Interviewer: The target is the bacterial toxin HigB-1: MAIKSFSHKGLKKFYENGDESGLNSNHTNAIGKILDFIDGSHHPKDLKAIFQRKFSEKKGSGSGVYSIEVNGNWRITFQIVDDGAIFLDYLDYHGKKIKSR

The starting design is an 85-residue minibinder: MSSREVAEKIKKIHAEEAKNYSPDNPQYIVIGNYIERIAKDKEATDEEIFKSLKRLYLIIKRQAPKLAEKLRKSELGDFIKKLEQ

Here is the predicted structure of the unmutated complex.
């Protein structure tokens, strides 16, 4: 699934150039692997097979919103539309919920 | 060399290296899928392909460091140095 857009500027810089300046350096190896597998996967099932319990889909008004655990409460979140991953974000999940309108 | 010529050479080197791994090795599958995305975009400009190759090389360094070293030591080495900037 081609990554099409980011909601997080530091994540975008890291994805495009390997520039870690907008991210916690302790997370960048894990973030990089997650981005690679999102980018190179054909279907959310591929991500579930790789990340297992770290991969989840959010339901309700956020239908089609996915989450992959980086560590602790930190997640990479994204939506899938057709064959593209959009709105990639990097969030601390202490009670936050992802909504789409 | 143009960015498209480099992409084609990377595809060949990756295909040869992939023979050393299980056909369902996820790291090599991810790299192969990205290579095919570049190849399928027949209308991409040389600058667009160069940007894609920069991303591809980051993936290769992370997922397949032996392939990254092979690319750096190959005839593509000077081009790879440009991707690292």
């Amino acid at each position: 699934m081609a990554i099409k857009s980011f909601s997080h500027k530091g994540l975008k810089k890291f994805y495009e150039n390997g520039d870690e300046s907008g991210l916690n350096s302790n997370h960048t190896n894990a973030i990089g692997k997650i981005l690679d597998f999102i980018d190179g996967s054909h279907h959310p099932k591929d991500l579930k097979a790789i990340f297992q319990r770290k991969f989840s889909e959010k339901k309700g008004s956020g239908s089609g919103v996915y989450s992959i655990e980086v560590n602790g409460n930190w997640r990479i979140t994204f939506q899938i539309v057709d064959d593209g991953a959009i709105f990639l974000d990097y969030l601390d999940y202490h009670g936050k919920k992802i909504k789409s309108r | 060399m143009s960015s498209r010529e480099v992409a084609e050479k990377i595809k060949k080197i990756h295909a040869e290296e992939a023979k050393n791994y299980s056909p369902d090795n996820p790291q090599y599958i991810v790299i192969g899928n990205y290579i095919e995305r570049i190849a399928k975009d027949k209308e991409a400009t040389d600058e667009e392909i160069f940007k894609s190759l920069k991303r591809l090389y980051l993936i290769i360094k992370r997922q397949a460091p032996k392939l990254a070293e092979k690319l750096r030591k190959s005839e593509l080495g000077d081009f790879i140095k440009k991707l690292e900037q």

Where do they meet?

Designer: Binder helices 2 and 3 cover the target's helical stretch from Gly32 to Gly40, including acidic Asp36 and Asp39 and aromatic Phe37. Around it lie the target's Ala2, His42 and Tyr15 through Gly18. Every structure here comes from a model, and every effect on binding is predicted by scoring those structures, not measured.

Interviewer: In helix 3, binder Arg55 touches target Tyr15 and forms salt bridges with Asp36 and Asp39. What does R55Q do?

Designer: The modelled interaction gets weaker. Glutamine stays against Tyr15 and hydrogen-bonds to its backbone, but the salt bridges go, along with some packing elsewhere. Losing a positive charge beside the aspartates is the likely cost.

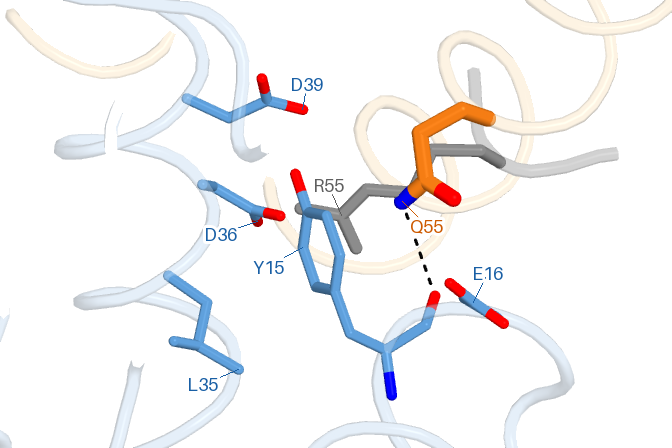
R55Q is shown with the old side chain gray, the new one orange, and target residues including Tyr15, Asp36 and Asp39 blue. Each close-up shows one of several predicted models, with close polar atoms joined by dashes; the description keeps to bonds found in a majority of the models.

Interviewer: In helix 2, binder Arg37 touches target Ala2 and holds Asp39 through a salt bridge and a backbone hydrogen bond. What about R37M?

Designer: That design is far inferior to the start by the score. The model cannot place it reliably, so its contacts are unknown. Presumably methionine, uncharged and with no side-chain donor, cannot hold Asp39.

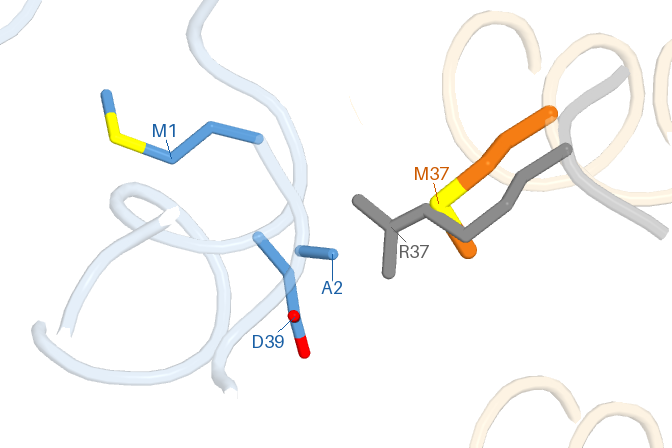
R37M appears beside target Met1, Ala2 and Asp39.

Interviewer: Binder Leu58, in helix 3, rests against target Asn17 and Gly18. How does L58H fare?

Designer: By the model, it is less likely to bind, so the start remains the running best. Histidine makes no lasting target contact. Its flat, polar ring may fit this patch less well than leucine's branched hydrocarbon.

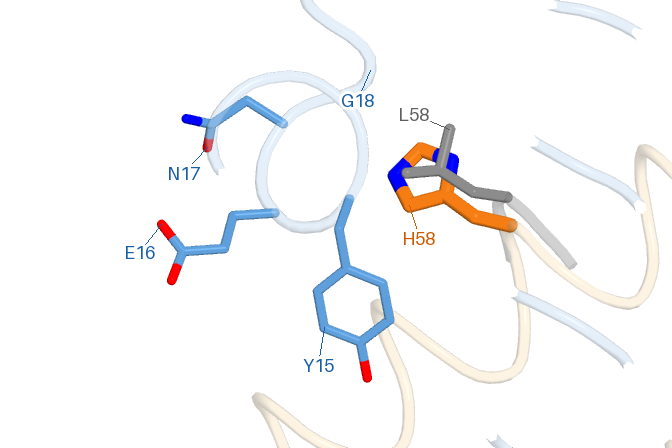
L58H is drawn with target Tyr15 through Gly18.

Interviewer: Binder Val30, in helix 2, sits against target Asp36, Phe37 and Gly40. What follows from V30I?

Designer: The modelled interaction gets much stronger, and this becomes the running best. Isoleucine touches the same residues, and its extra carbon plausibly fills space beside Gly40, which has no side chain. Elsewhere, binder Lys54 gains a hydrogen bond to target Asn17, while binder Gln63 loses contact with Phe37.

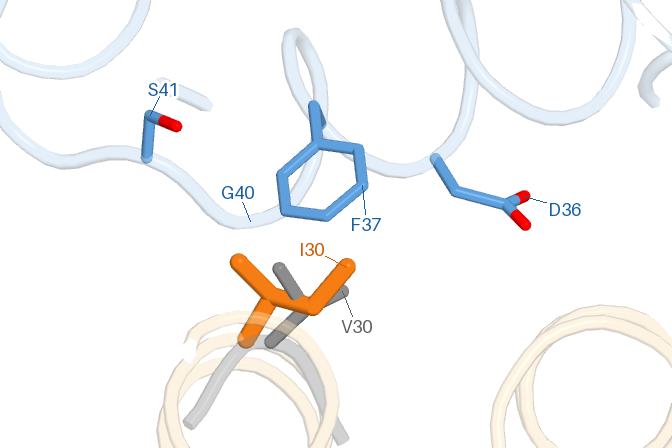
V30I is shown with target Asp36, Phe37, Gly40 and Ser41.

Interviewer: Binder Gln27, also in helix 2, only grazes target Phe37. And Q27E?

Designer: It is about level by the score and is not kept. Glutamate does lean on Phe37, but a carboxylate probably gains little from a nonpolar ring.

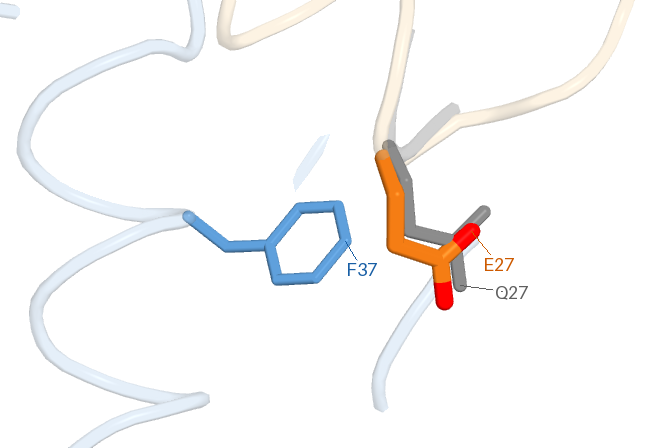
Q27E appears next to target Phe37.

Interviewer: Binder Ile59, in helix 3, lies against target Asp36. What happens with I59M?

Designer: This design is superior by the score, so the running best now carries V30I and I59M. Methionine still touches Asp36. Binder Arg62 stops packing against that aspartate and recovers a hydrogen bond to target Gly32's backbone, also seen in the start. The flexible, unbranched methionine may let its neighbours settle more comfortably.

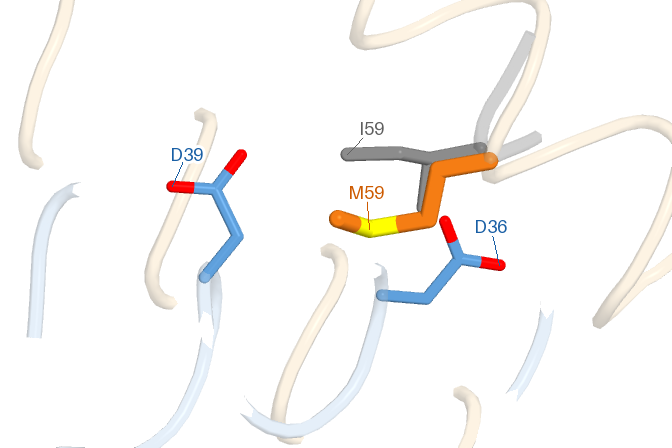
I59M is drawn with target Asp36 and Asp39.

Interviewer: Binder Ala39, in helix 2, has no consistent contact with the target. What does A39L do?

Designer: The modelled interaction is essentially unchanged, and alanine stays. Leucine finds no lasting partner either, so its added bulk probably lies outside the interface.

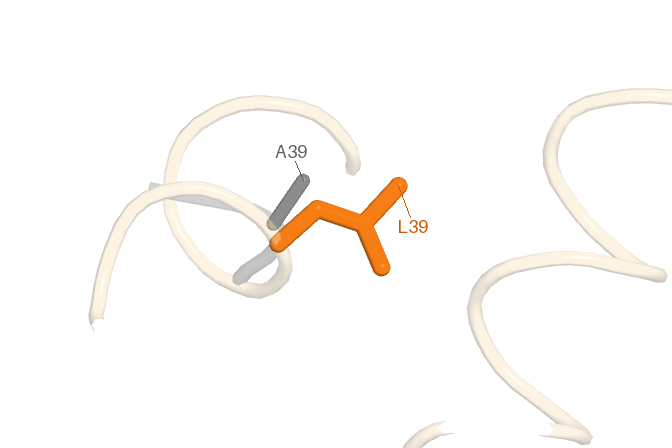
A39L is shown with no target residue near enough to draw.

Interviewer: Binder Tyr28, in the same helix, also lacks a regular target partner. How about Y28M?

Designer: By the model, it is about as likely to bind as the running best, and it is not carried forward. Methionine doesn't engage the target either, which may explain the indifference.

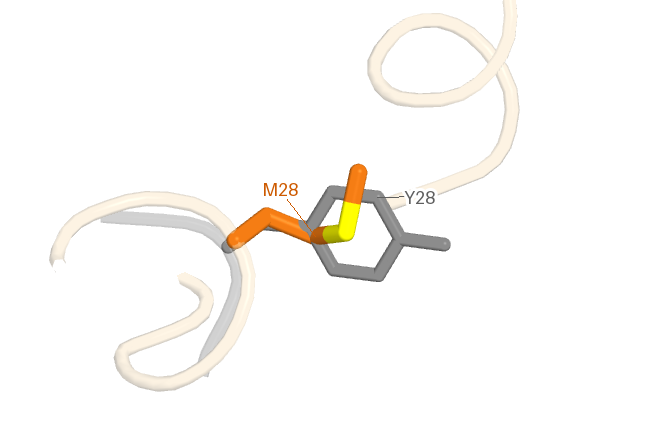
Y28M appears with no target residue within drawing range.

Interviewer: Binder Ile30 touches target Asp36, Phe37 and Gly40. With Met59 in place, what does the reversal I30V do?

Designer: It weakens the modelled interaction, so isoleucine stays. Valine keeps Phe37 and Gly40 but here misses Asp36, while binder Gln63 regains Phe37. Since valine does reach Asp36 in the start, looser filling is a likelier explanation than that particular contact.

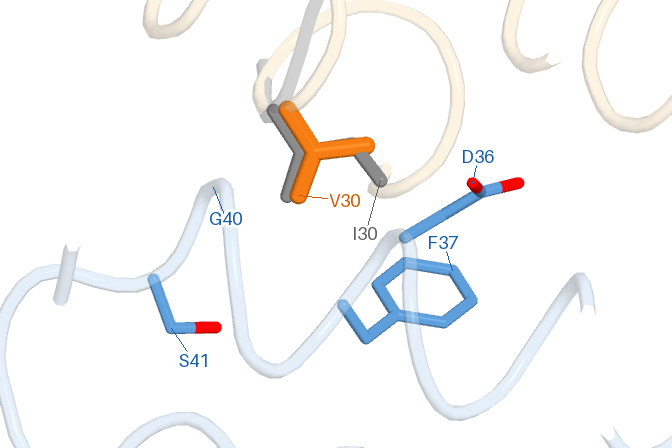
I30V is drawn with target Asp36, Phe37, Gly40 and Ser41.

Interviewer: Binder Gln63, in helix 3, rests on target Asp36 and hydrogen-bonds to it. What comes of Q63F?

Designer: The design is much less likely to bind, by the model. Phenylalanine touches target Lys33, Asp36 and Phe37, but the hydrogen bond is gone. Binder Arg62 also picks up Lys33 and loses its bond to Gly32. Broader contact apparently cannot compensate for putting a nonpolar ring against a carboxylate.

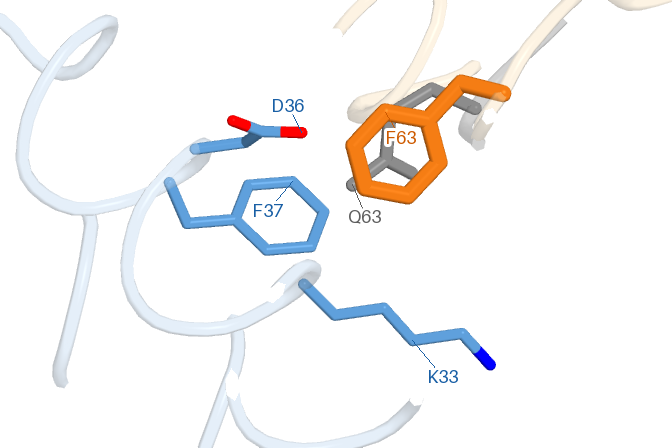
Q63F is shown beside target Lys33, Asp36 and Phe37.

Interviewer: Binder Asn33, in helix 2, lies against target His42 and hydrogen-bonds to both it and the Gly40 backbone. What about N33Q?

Designer: By the score, it is inferior to the running best. Glutamine keeps the His42 interactions but loses the bond to Gly40. The same amide on a longer chain probably overshoots that backbone.

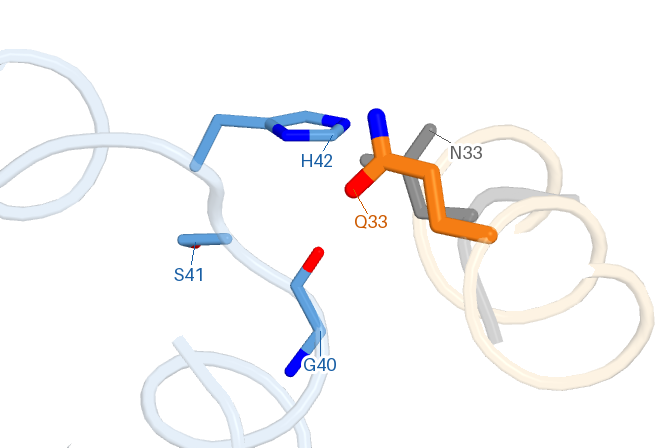
N33Q appears with target Gly40, Ser41 and His42.

Interviewer: And N33Y, replacing that same link between target Gly40 and His42?

Designer: The modelled interaction becomes far weaker. Tyrosine touches His42 but bonds to neither partner. Its bulky ring likely cannot put a polar group where the short amide does.

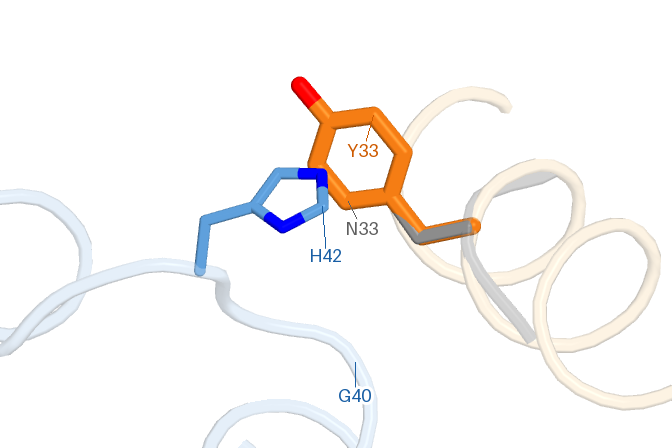
N33Y is drawn beside target Gly40 and His42.

Interviewer: Binder Arg37 still touches target Ala2 and engages both the charge and the backbone of Asp39. How does R37K compare?

Designer: Binding is less likely, by the model. Lysine preserves the salt bridge but loses Ala2 and the backbone bond. Binder Asn33 and Arg62 gain contact with target Gly40 and Lys33 respectively. Charge seems to be only part of the job, with arginine's broad guanidinium group supplying the rest.

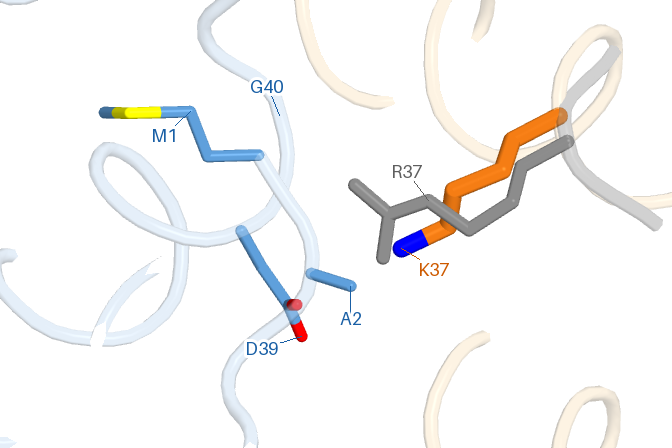
R37K is shown with target Met1, Ala2, Asp39 and Gly40.

Interviewer: Back at binder Gln63, hydrogen-bonded to target Asp36, what does Q63Y give?

Designer: A design far inferior by the score. No dependable arrangement of the complex emerges, so contacts cannot explain it. Taken with phenylalanine, it suggests that a large ring suits this position poorly, even with a hydroxyl.

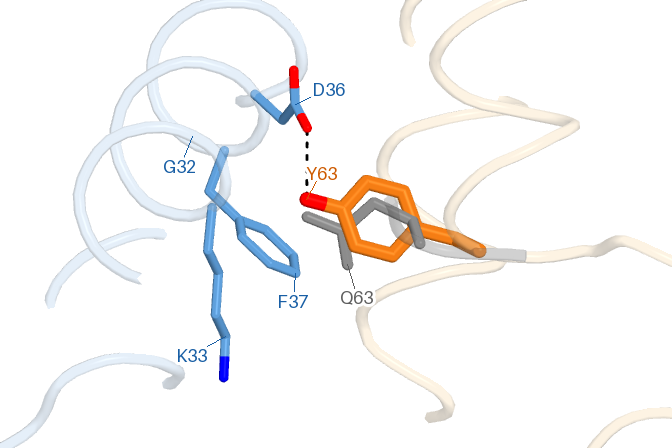
Q63Y appears with target Gly32, Lys33, Asp36 and Phe37.

Interviewer: What about R37H, where the binder's arginine meets target Ala2 and Asp39?

Designer: The modelled interaction is weaker than in the running best. Histidine only brushes Ala2 and loses Asp39, although binder Asn33 gains packing against target Gly40. Shorter and mostly neutral, histidine probably lacks both the reach and the charge.

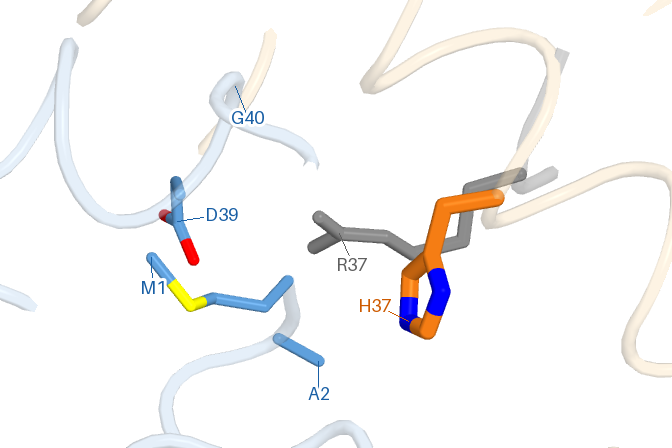
R37H is drawn with target Met1, Ala2, Asp39 and Gly40.

Interviewer: And I30H, where the binder's isoleucine nestles against target Asp36, Phe37 and Gly40?

Designer: By the model, that design is far less likely to bind. Histidine keeps Phe37 and Gly40 but loses Asp36, and binder Pro26 loses its contact with target Ile50. A rigid, polar ring likely fits badly here and may disturb the neighbouring turn of the helix.

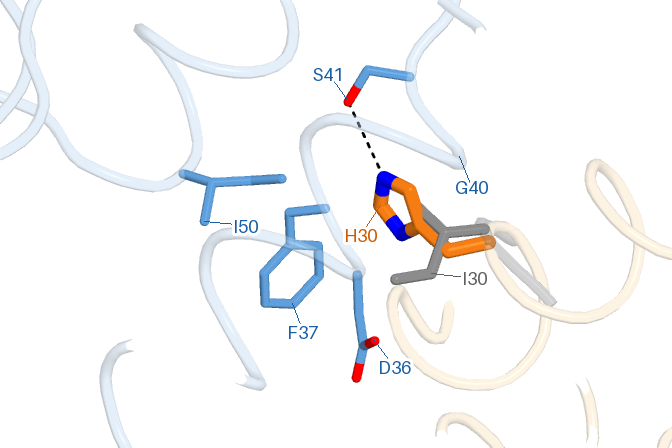
I30H is shown with target residues including Asp36, Phe37, Gly40 and Ile50.

Interviewer: Which design ranks highest overall?

Designer: The one carrying V30I and I59M, which is far superior to the start by the score and has a confidently predicted interface: MSSREVAEKIKKIHAEEAKNYSPDNPQYIIIGNYIERIAKDKEATDEEIFKSLKRLYLMIKRQAPKLAEKLRKSELGDFIKKLEQ

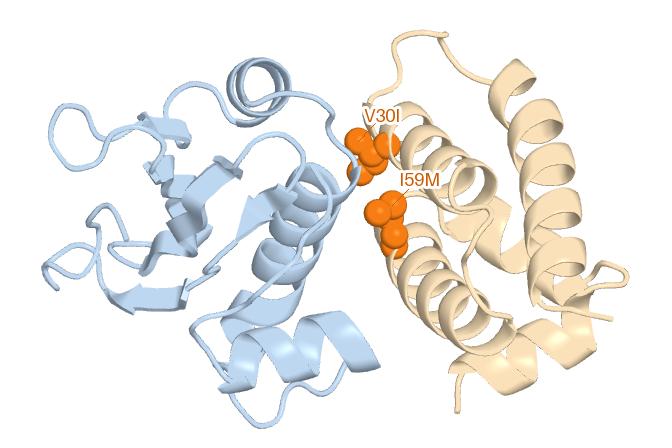
The whole final complex shows the target pale blue, the binder pale orange, and the side chains changed by V30I and I59M as orange spheres.

Interviewer: So what does this target want from a binder?

Designer: The predictions favor snug nonpolar packing surrounded by precisely placed polar groups. On binder helix 2, that means isoleucine at 30 against target Asp36, Phe37 and Gly40, a short asparagine at 33 linking Gly40 and His42, and arginine at 37 for Asp39.

On binder helix 3, they favor leucine at 58 against target Asn17 and Gly18, with methionine at 59 and glutamine at 63 meeting Asp36. Arginine is preferred to glutamine at 55, though in the final model it engages target Tyr15 without its initial salt bridges. Binder Pro26, Tyr34 and Arg62 also line the interface, but no edit tests them.

The predictions argue against aromatic rings at binder positions 30, 33, 37, 58 and 63, and against removing the charge at 37 or 55. Even close substitutes, such as valine at 30, glutamine at 33 or lysine at 37, carry a predicted cost, while the edits tried at 27, 28 and 39 make little difference.